Antibody Fv design against a VapC family toxin

The target is a type II toxin-antitoxin system VapC family toxin from Candidatus Pacearchaeota archaeon.

Target sequence: MEKVVRKICLDTDVLINMARDDSRTKEAIEAFDADFYTTTVNVFELWQGHRNGEETMELLEPLIKVGFDEKSAFTAGDIQRNLFNKGDVLDFRDLFIGAVCIRHDLELLTFNLKHFGRLKRFGLKLVRT

Starting Fv, with heavy (HC) and light (LC) chains each numbered sequentially: VH: EVQLQQSGAELVKPGASVKLSCTASGFTITDHYIHWVKQRPEQGLEWIGRIYPGSGSTKYDPKFQGKATITADTSSNSAYLQLSSLTSEDTAVYYCSRSLGANALGYWGQGTLVTVSA VL: DIQMTQSPSSLSASLGGKVTITCKASQDVLIWLAWYQHKPGKGPRLLIHYAKRLQPGIPSRFSGSGSGRDYSFSISNLEPEDIATYYCLQARGLPTFGGGTKLEIK

Structure prediction before any mutation:
């Protein structure tokens, strides 16, 4: 049987903790045998808040970047319509990150499990740590 | 099929400049980083720099600032490496490479030999 | 600028044997490290990405490990086609190669 390669997307909070040399975050990443991704929404979040562009680019360069494309936009729209019809709304940035991960079959590594847990029923896979 | 075809060998004189080409097929260069790598006999591989042709953004190893200029032409789906003020230390094989969406250099051209000789 | 110290610079080993090559970074590169094979007359070949992630089509007798500043690359069950020079490349900062290891099979 051919081994299935895990595809792990690193959320913004994980990337920030990596930049701060957080040992828990580094240990988690070291434990995985996977390809590592982030989304262009995460790139936007890091870039808008950066204090040093060179350091931010160095944090992002090792990661495979995945864009918020047309199919991701339709996925995000379908999810938000469903949530709204049930009186529940998710922040657009978390919604868009989740939609990209669903569309590209990425597992999301995040410390924001409460918000992203709401996307599991739409197909989002969350990394257990 | 992803391919990178590099221009032919160059024999040049010290003090001159040379421009090497790397033409992509099987993908559109505007969507990827294109890297250049130098290989001198017995001295191993050295990363020169990269370009993201979609934006024109470049980055260089400080050792090659002022020596190397990386450009791209999206209409010909090609990237270029220009080397200036050539010396014997510039005699090497030069490779272009496409990343796999990160700094993993997964696809490589065949290399271009540059010989700097009086 | 992150410097990579690769050891040894050359190796000689027997067919069917195992060899191990190491790279030490001047600073923490986490797991953003790759291993390449380079044969004369050809472009380098990516073997391993993210320290231990074997590329598609690369035999399982190639392996990588390590984290932080210390990384290892091994080839087991050596075959004649493994004669090559091997390089690590750190990809956390501006990419830098290790000095290379020339492998010969006796």
């Amino acid at each position: 049987m051919e081994k299935v390669v895990r595809k792990i997307c690193l959320d913004t909070d994980v990337l920030i903790n990596m930049a701060r040399d957080d040992s828990r975050t580094k240990e988690a990443i070291e434990a995985f045998d996977a390809d590592f991704y982030t989304t262009t929404v995460n790139v936007f979040e890091l870039w808008q808040g950066h204090r040093n562009g060179e350091e931010t680019m160095e944090l992002l360069e090792p990661l495979i970047k995945v864009g918020f494309d047309e199919k991701s936009a339709f996925t995000a729209g379908d999810i938000q319509r469903n949530l709204f019809n049930k009186g529940d709304v998710l922040d657009f940035r978390d919604l868009f990150i989740g939609a990209v991960c669903i569309r590209h079959d990425l597992e999301l590594l995040t410390f924001n499990l409460k918000h992203f847990g709401r996307l599991k029923r739409f197909g989002l896979k969350l990394v257990r740590t | 099929e992803v391919q990178l075809q590099q221009s032919g060998a160059e024999l040049v004189k010290p003090g001159a400049s040379v421009k090497l080409s790397c033409t992509a097929s099987g993908f559109t260069i505007t969507d990827h980083y294109i890297h250049w790598v130098k290989q001198r006999p017995e001295q191993g591989l050295e990363w020169i720099g990269r370009i993201y042709p979609g934006s024109g953004s470049t980055k260089y190893d400080p050792k090659f600032q002022g020596k190397a200029t990386i450009t791209a032409d999206t209409s010909s789906n090609s990237a270029y490496l220009q080397l200036s003020s050539l010396t014997s230390e510039d005699t090497a094989v030069y490779y272009c490479s496409r990343s796999l969406g990160a700094n993993a250099l997964g696809y490589w051209g065949q290399g271009t030999l540059v010989t700097v000789s009086a | 600028d992150i410097q990579m110290t690769q050891s040894p610079s050359s190796l000689s080993a027997s067919l069917g044997g195992k060899v191990t090559i190491t790279c030490k970074a001047s600073q923490d590169v986490l797991i953003w490290l790759a291993w390449y094979q380079h044969k004369p007359g050809k472009g380098p070949r990516l073997l391993i990405h993210y320290a231990k992630r074997l590329q598609p089509g690369i035999p399982s007798r190639f392996s990588g490990s390590g984290s932080g500043r210390d990384y290892s690359f091994s080839i087991s069950n050596l075959e004649p086609e493994d004669i090559a020079t091997y390089y690590c490349l750190q990809a956390r900062g501006l990419p830098t190669f290790g000095g290379g290891t020339k492998l010969e099979i006796k």

Every structure and binding outcome described here is a computational prediction, not a measurement.

The first variant is HC Leu100→Tyr + LC Leu30→Gln. HC Leu100 grazes target Ile64, while LC Leu30 rests against target Met18, Lys26, Ile29 and Glu30. Predicted binding is much weaker, and the starting Fv remains the working design. No reliable pose emerges. Polar glutamine may suit the leucine's greasy contacts poorly, though the tyrosine could also be responsible.

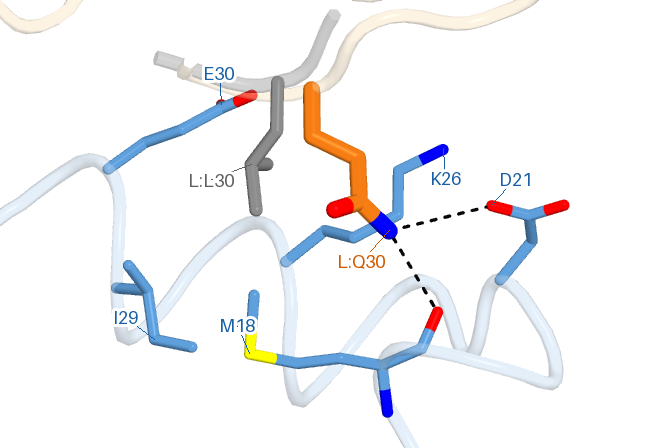
LC Leu30→Gln near target Met18, Lys26, Ile29 and Glu30, with the old side chain gray, the new one orange and target residues blue. Dashes in these pictures mark polar contacts in a single prediction; the text goes by what most predictions agree on, which may be fewer bonds.

LC Gly93→Ala alters a residue in light contact with target Glu58 and Glu61. The variant is predicted to bind worse. Its placement is uncertain, but the loop may need glycine's small size or backbone freedom.

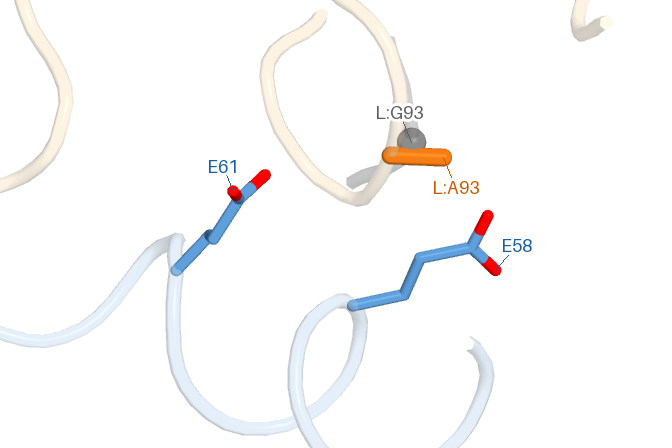
LC Gly93→Ala, overlaid on the earlier pose beside target Glu58 and Glu61.

HC Leu100→Gly + LC Arg92→Leu changes two marginal contacts, the leucine's with target Ile64 and the arginine's with target Glu58 and Pro62. Predicted affinity is far lower. With no dependable complex, a loosened loop and lost positive charge are only candidate causes.

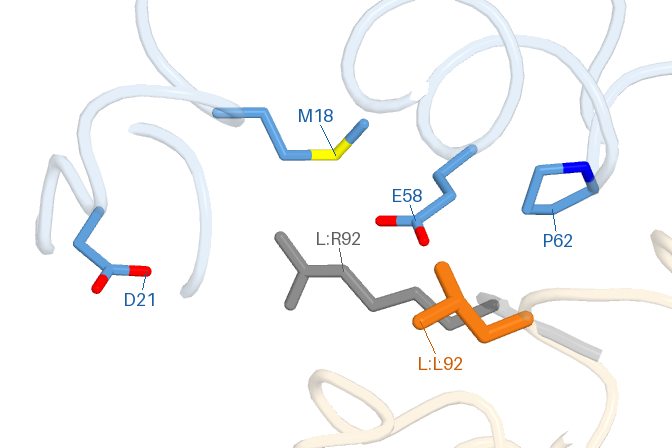
LC Arg92→Leu with target Met18, Asp21, Glu58 and Pro62.

In HC Gly54→Leu + HC Gly101→Pro + LC Leu94→Pro, only HC Gly101 starts with even a faint steady contact, at target Leu63 and Ile64. The combination is predicted to be beneficial, and all three substitutions enter the working design. HC Pro101 lies against target Ile64 and LC Pro94 against target Glu58, while HC Leu54 finds no lasting partner. New salt bridges join HC Lys59 to target Glu58 and LC Arg53 to target Asp33. The prolines may stiffen their loops in useful shapes, but this variant cannot apportion credit.

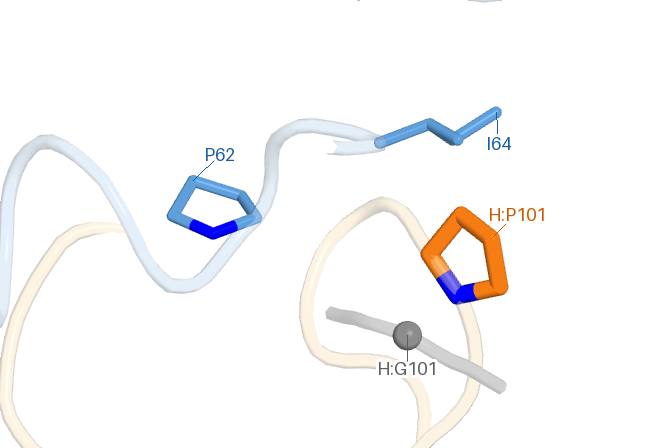
HC Gly101→Pro near target Pro62 and Ile64, with the old binder overlaid on the new pose.

Next comes HC Tyr52→Phe + HC Asn103→Asp + LC Leu30→Ile. The tyrosine has no steady partner, the asparagine brushes target Glu61 and Pro62, and the leucine meets target Met18, Lys26, Ile29 and Glu30. These changes are predicted to diminish binding sharply. The pose is unresolved; repulsion between aspartate and target Glu61, or a poorly fitting branched isoleucine, could contribute.

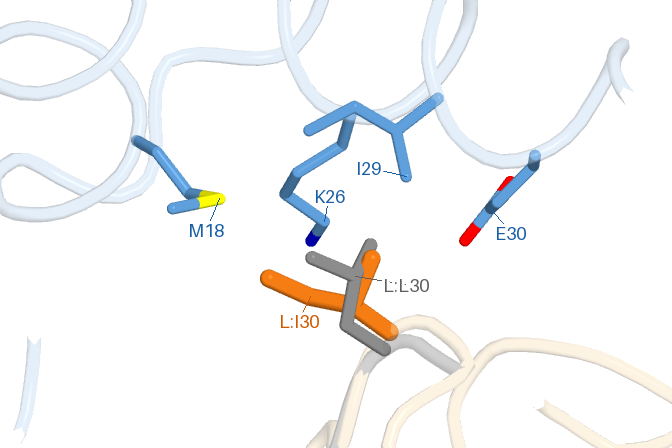
LC Leu30→Ile among target Met18, Lys26, Ile29 and Glu30.

HC Arg50→Leu replaces a salt-bridge partner of target Glu61. Predicted affinity is lower. Leucine makes no stable contact, and LC Leu30 slips off target Met18. The missing charge pair is the likely cause.

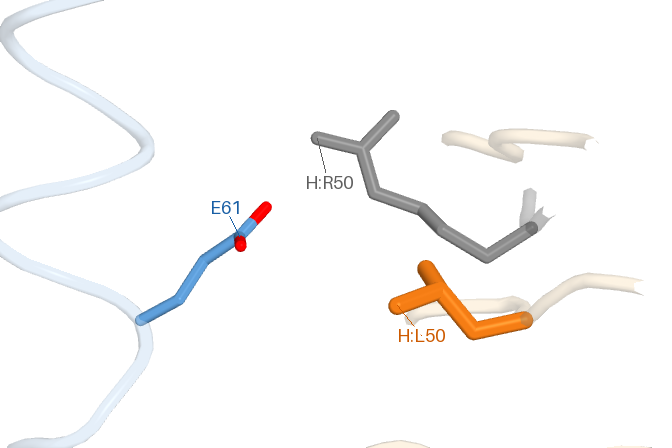
HC Arg50→Leu beside target Glu61.

HC Lys59→His exchanges a lysine that pairs with target Glu54 and Glu58. The substitution is predicted to be neutral and is not kept. Histidine sits against target Glu54 and hydrogen-bonds to it, which may offset the lost salt bridges.

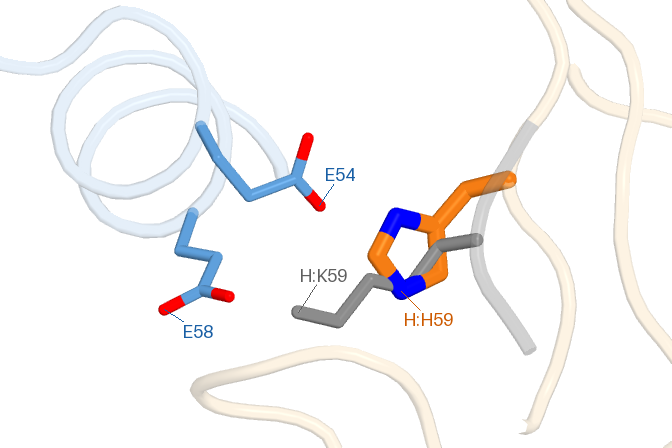
HC Lys59→His with target Glu54 and Glu58.

HC Thr58→Ile affects a residue that only skims target Glu54. Predicted binding is stronger, and the working design takes the isoleucine. Its own contact stays marginal, but HC Ser57 now meets target Met57, and LC Trp32 meets target Met18 and Ile29. Local contacts do not explain the gain, which may be indirect.

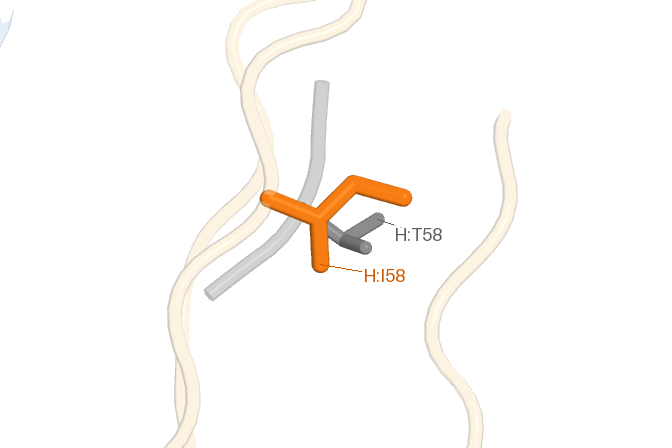
HC Thr58→Ile, with no target residue near enough to draw.

HC Tyr33→Asp replaces a ring lying against target Glu61. This is predicted to be strongly deleterious. No clear binding mode results, plausibly because aspartate removes packing surface and brings negative charge close to the glutamate.

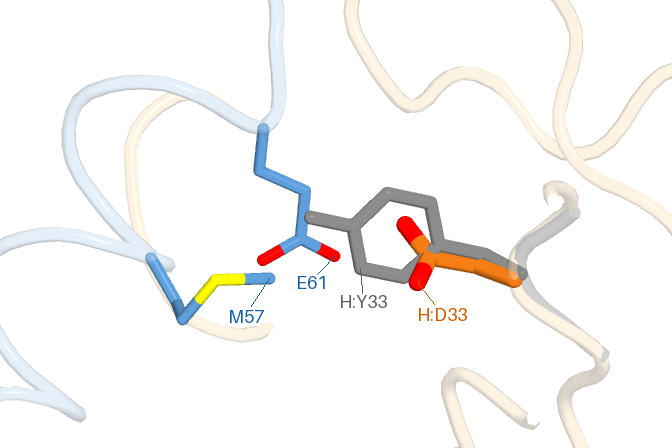
HC Tyr33→Asp, overlaid on the earlier pose near target Met57 and Glu61.

LC Pro94→Leu restores the starting residue where proline touches target Glu58. The reversion is predicted to bind worse. Leucine holds no steady contact, and LC Trp32 loses target Met18 and Ile29. This isolates a contribution from the proline, probably through both packing and loop shape.

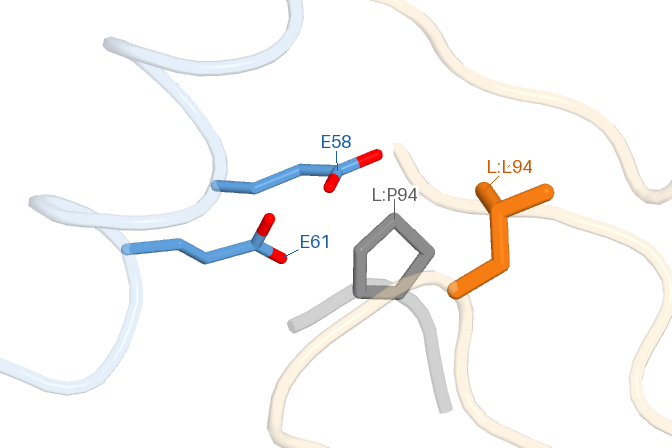
LC Pro94→Leu near target Glu58 and Glu61.

The next variant is HC Tyr52→Ile + LC Arg92→Gln + LC Pro94→Ile. In the working design, the tyrosine touches target Met57 and the proline target Glu58, while the arginine pairs with target Asp21 and hydrogen-bonds to the target Met18 backbone. Predicted affinity is much lower. Neither isoleucine engages the target, and glutamine merely grazes target Glu58 and Pro62, so all three losses may count.

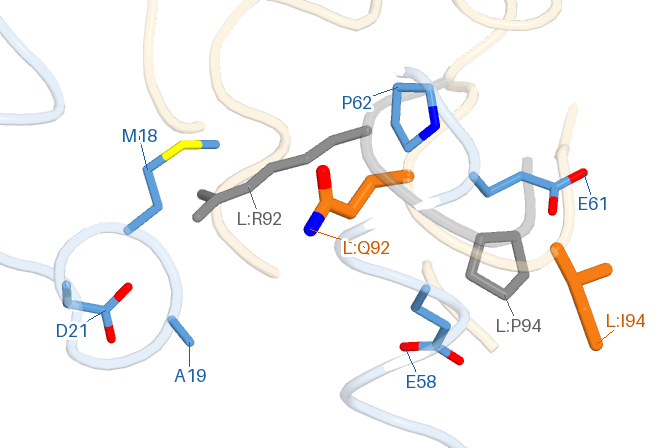
LC Arg92→Gln + LC Pro94→Ile with target Met18, Asp21, Glu58 and Pro62.

In LC Ile31→Val + LC Arg53→Ser, the isoleucine starts against target Glu30 and Phe36. The arginine bridges target Asp33 and Asp35, touches target Val5 and bonds to the target Ala34 backbone. Predicted binding is weaker. Valine retains only target Phe36, and serine only a hydrogen bond to target Asp35. The lost salt bridges seem the likelier cause.

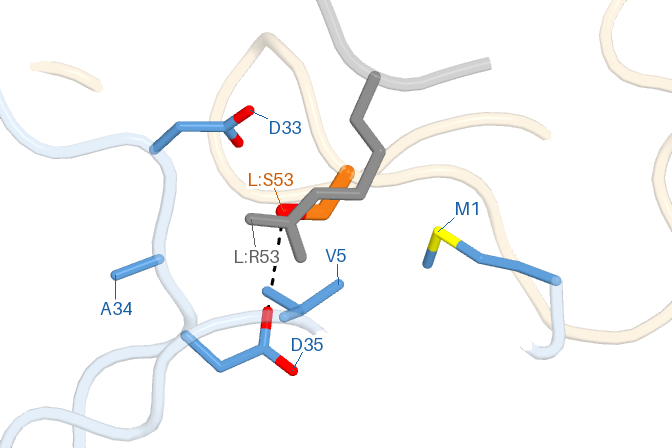
LC Arg53→Ser near target Val5, Asp33, Ala34 and Asp35.

HC Tyr33→Asp + LC Ile31→Asp + LC Arg92→Gln changes the respective partners of target Glu61, target Glu30 and Phe36, and target Met18 and Asp21. The variant is predicted to bind far worse. It cannot be placed reliably; adding two acids and removing a base probably sets up repulsion with this acidic surface.

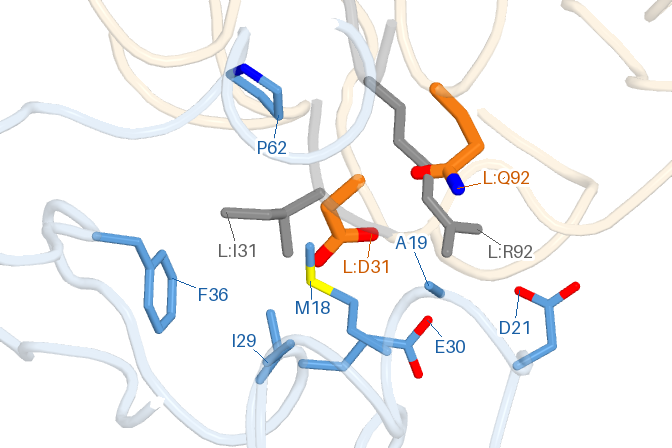
LC Arg92→Gln + LC Ile31→Asp, overlaid on the earlier pose near target Met18, Asp21, Glu30 and Phe36.

HC Tyr33→Phe + LC Ile31→Val alters the ring on target Glu61 and the side chain on target Glu30 and Phe36. The pair is predicted to boost binding, and both join the working design. Those contacts persist, while phenylalanine adds target Met57 and valine adds target Ile29. Slightly smaller nonpolar groups may settle closer, though neither substitution is tested alone.

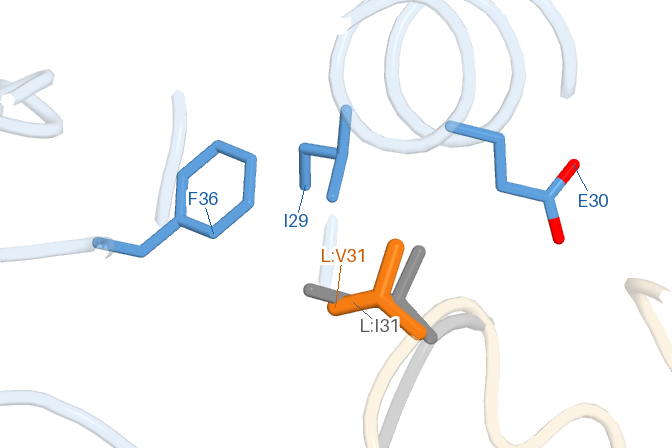
LC Ile31→Val with target Ile29, Glu30 and Phe36.

LC Asp28→Glu + LC Ala91→Asn + LC Pro94→Lys follows. The aspartate pairs with target Lys26 near the like-charged target Asp21, the alanine brushes target Pro62, and the proline rests on target Glu58 and Glu61. Predicted binding is far weaker. Glutamate keeps the salt bridge but approaches another acid, target Glu30, while asparagine and lysine scarcely reach the target. Losing the proline is a plausible contributor.

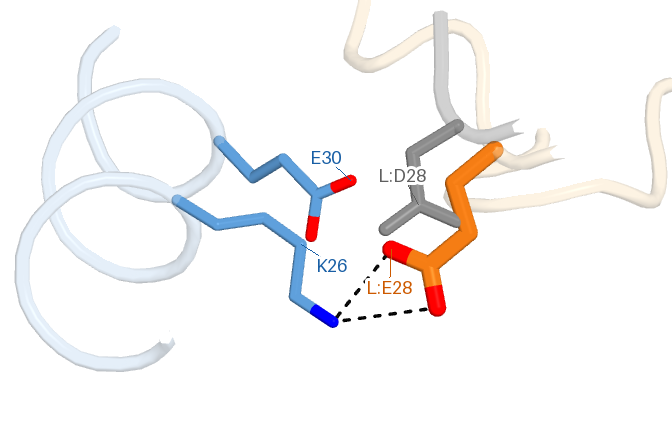
LC Asp28→Glu beside target Lys26 and Glu30.

LC Pro94→Asn changes only the ring resting on target Glu58 and Glu61. It is predicted to be highly deleterious. Asparagine just skims target Glu58, and HC Ser55 and Ser57 both leave target Met57, suggesting that proline helps seat the heavy chain too.

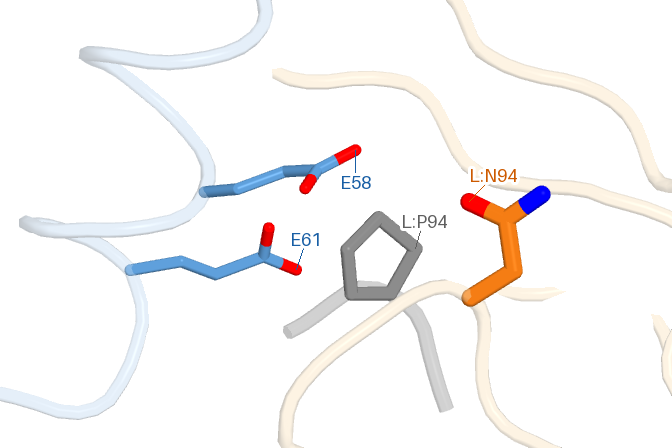
LC Pro94→Asn with target Glu58 and Glu61.

HC Arg50→Tyr + HC Tyr52→Leu + LC Leu30→Gly replaces the arginine paired with target Glu61, the ring on target Met57, and the leucine against target Met18, Lys26 and Glu30. Predicted affinity is far lower. No trustworthy pose is found, perhaps because both chains give up anchoring contacts at once.

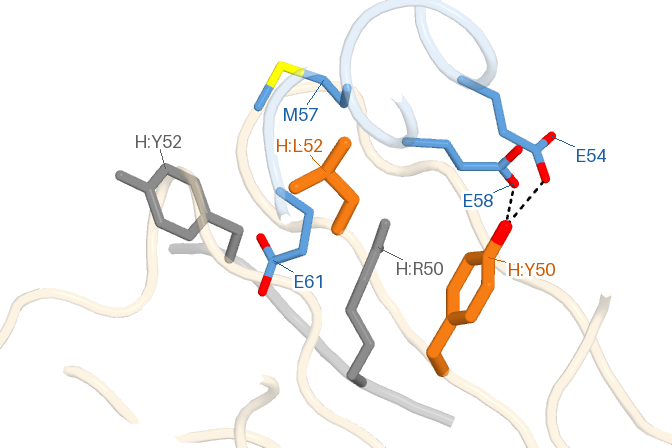
HC Arg50→Tyr + HC Tyr52→Leu near target Glu54, Met57, Glu58 and Glu61.

The best design carries HC Tyr33→Phe + HC Gly54→Leu + HC Thr58→Ile + HC Gly101→Pro + LC Ile31→Val + LC Leu94→Pro, and is predicted to bind far better than the starting Fv.

Final sequence: VH: EVQLQQSGAELVKPGASVKLSCTASGFTITDHFIHWVKQRPEQGLEWIGRIYPLSGSIKYDPKFQGKATITADTSSNSAYLQLSSLTSEDTAVYYCSRSLPANALGYWGQGTLVTVSA VL: DIQMTQSPSSLSASLGGKVTITCKASQDVLVWLAWYQHKPGKGPRLLIHYAKRLQPGIPSRFSGSGSGRDYSFSISNLEPEDIATYYCLQARGPPTFGGGTKLEIK

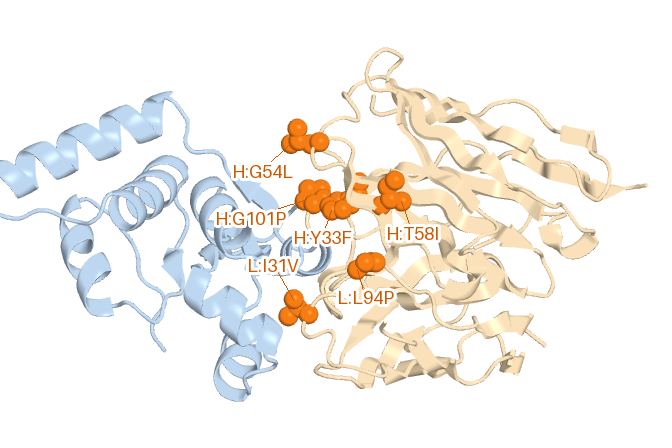
The final complex, with the target pale blue, the binder pale orange and the substituted side chains as orange spheres.

Against this target, the predictions favor positive charges facing its acids: HC Arg50 at target Glu61, LC Arg53 at target Asp33 and Asp35, and LC Arg92 at target Asp21. Only the first is tested alone, and HC Lys59 tolerates histidine. They also favor nonpolar packing, with LC Leu30, Val31 and Trp32 over target Met18, Ile29 and Phe36, and aromatic rings at HC 33 and 52 against target Met57.

Proline is preferred at LC 94 over every alternative tried, as are glycine over alanine at LC 93 and isoleucine over threonine at HC 58. HC Pro101 covers target Ile64, though its separate contribution is unknown. The predictions argue against placing new acids near the target's carboxylates, removing arginine salt bridges, or putting polar or tiny residues at the nonpolar contacts.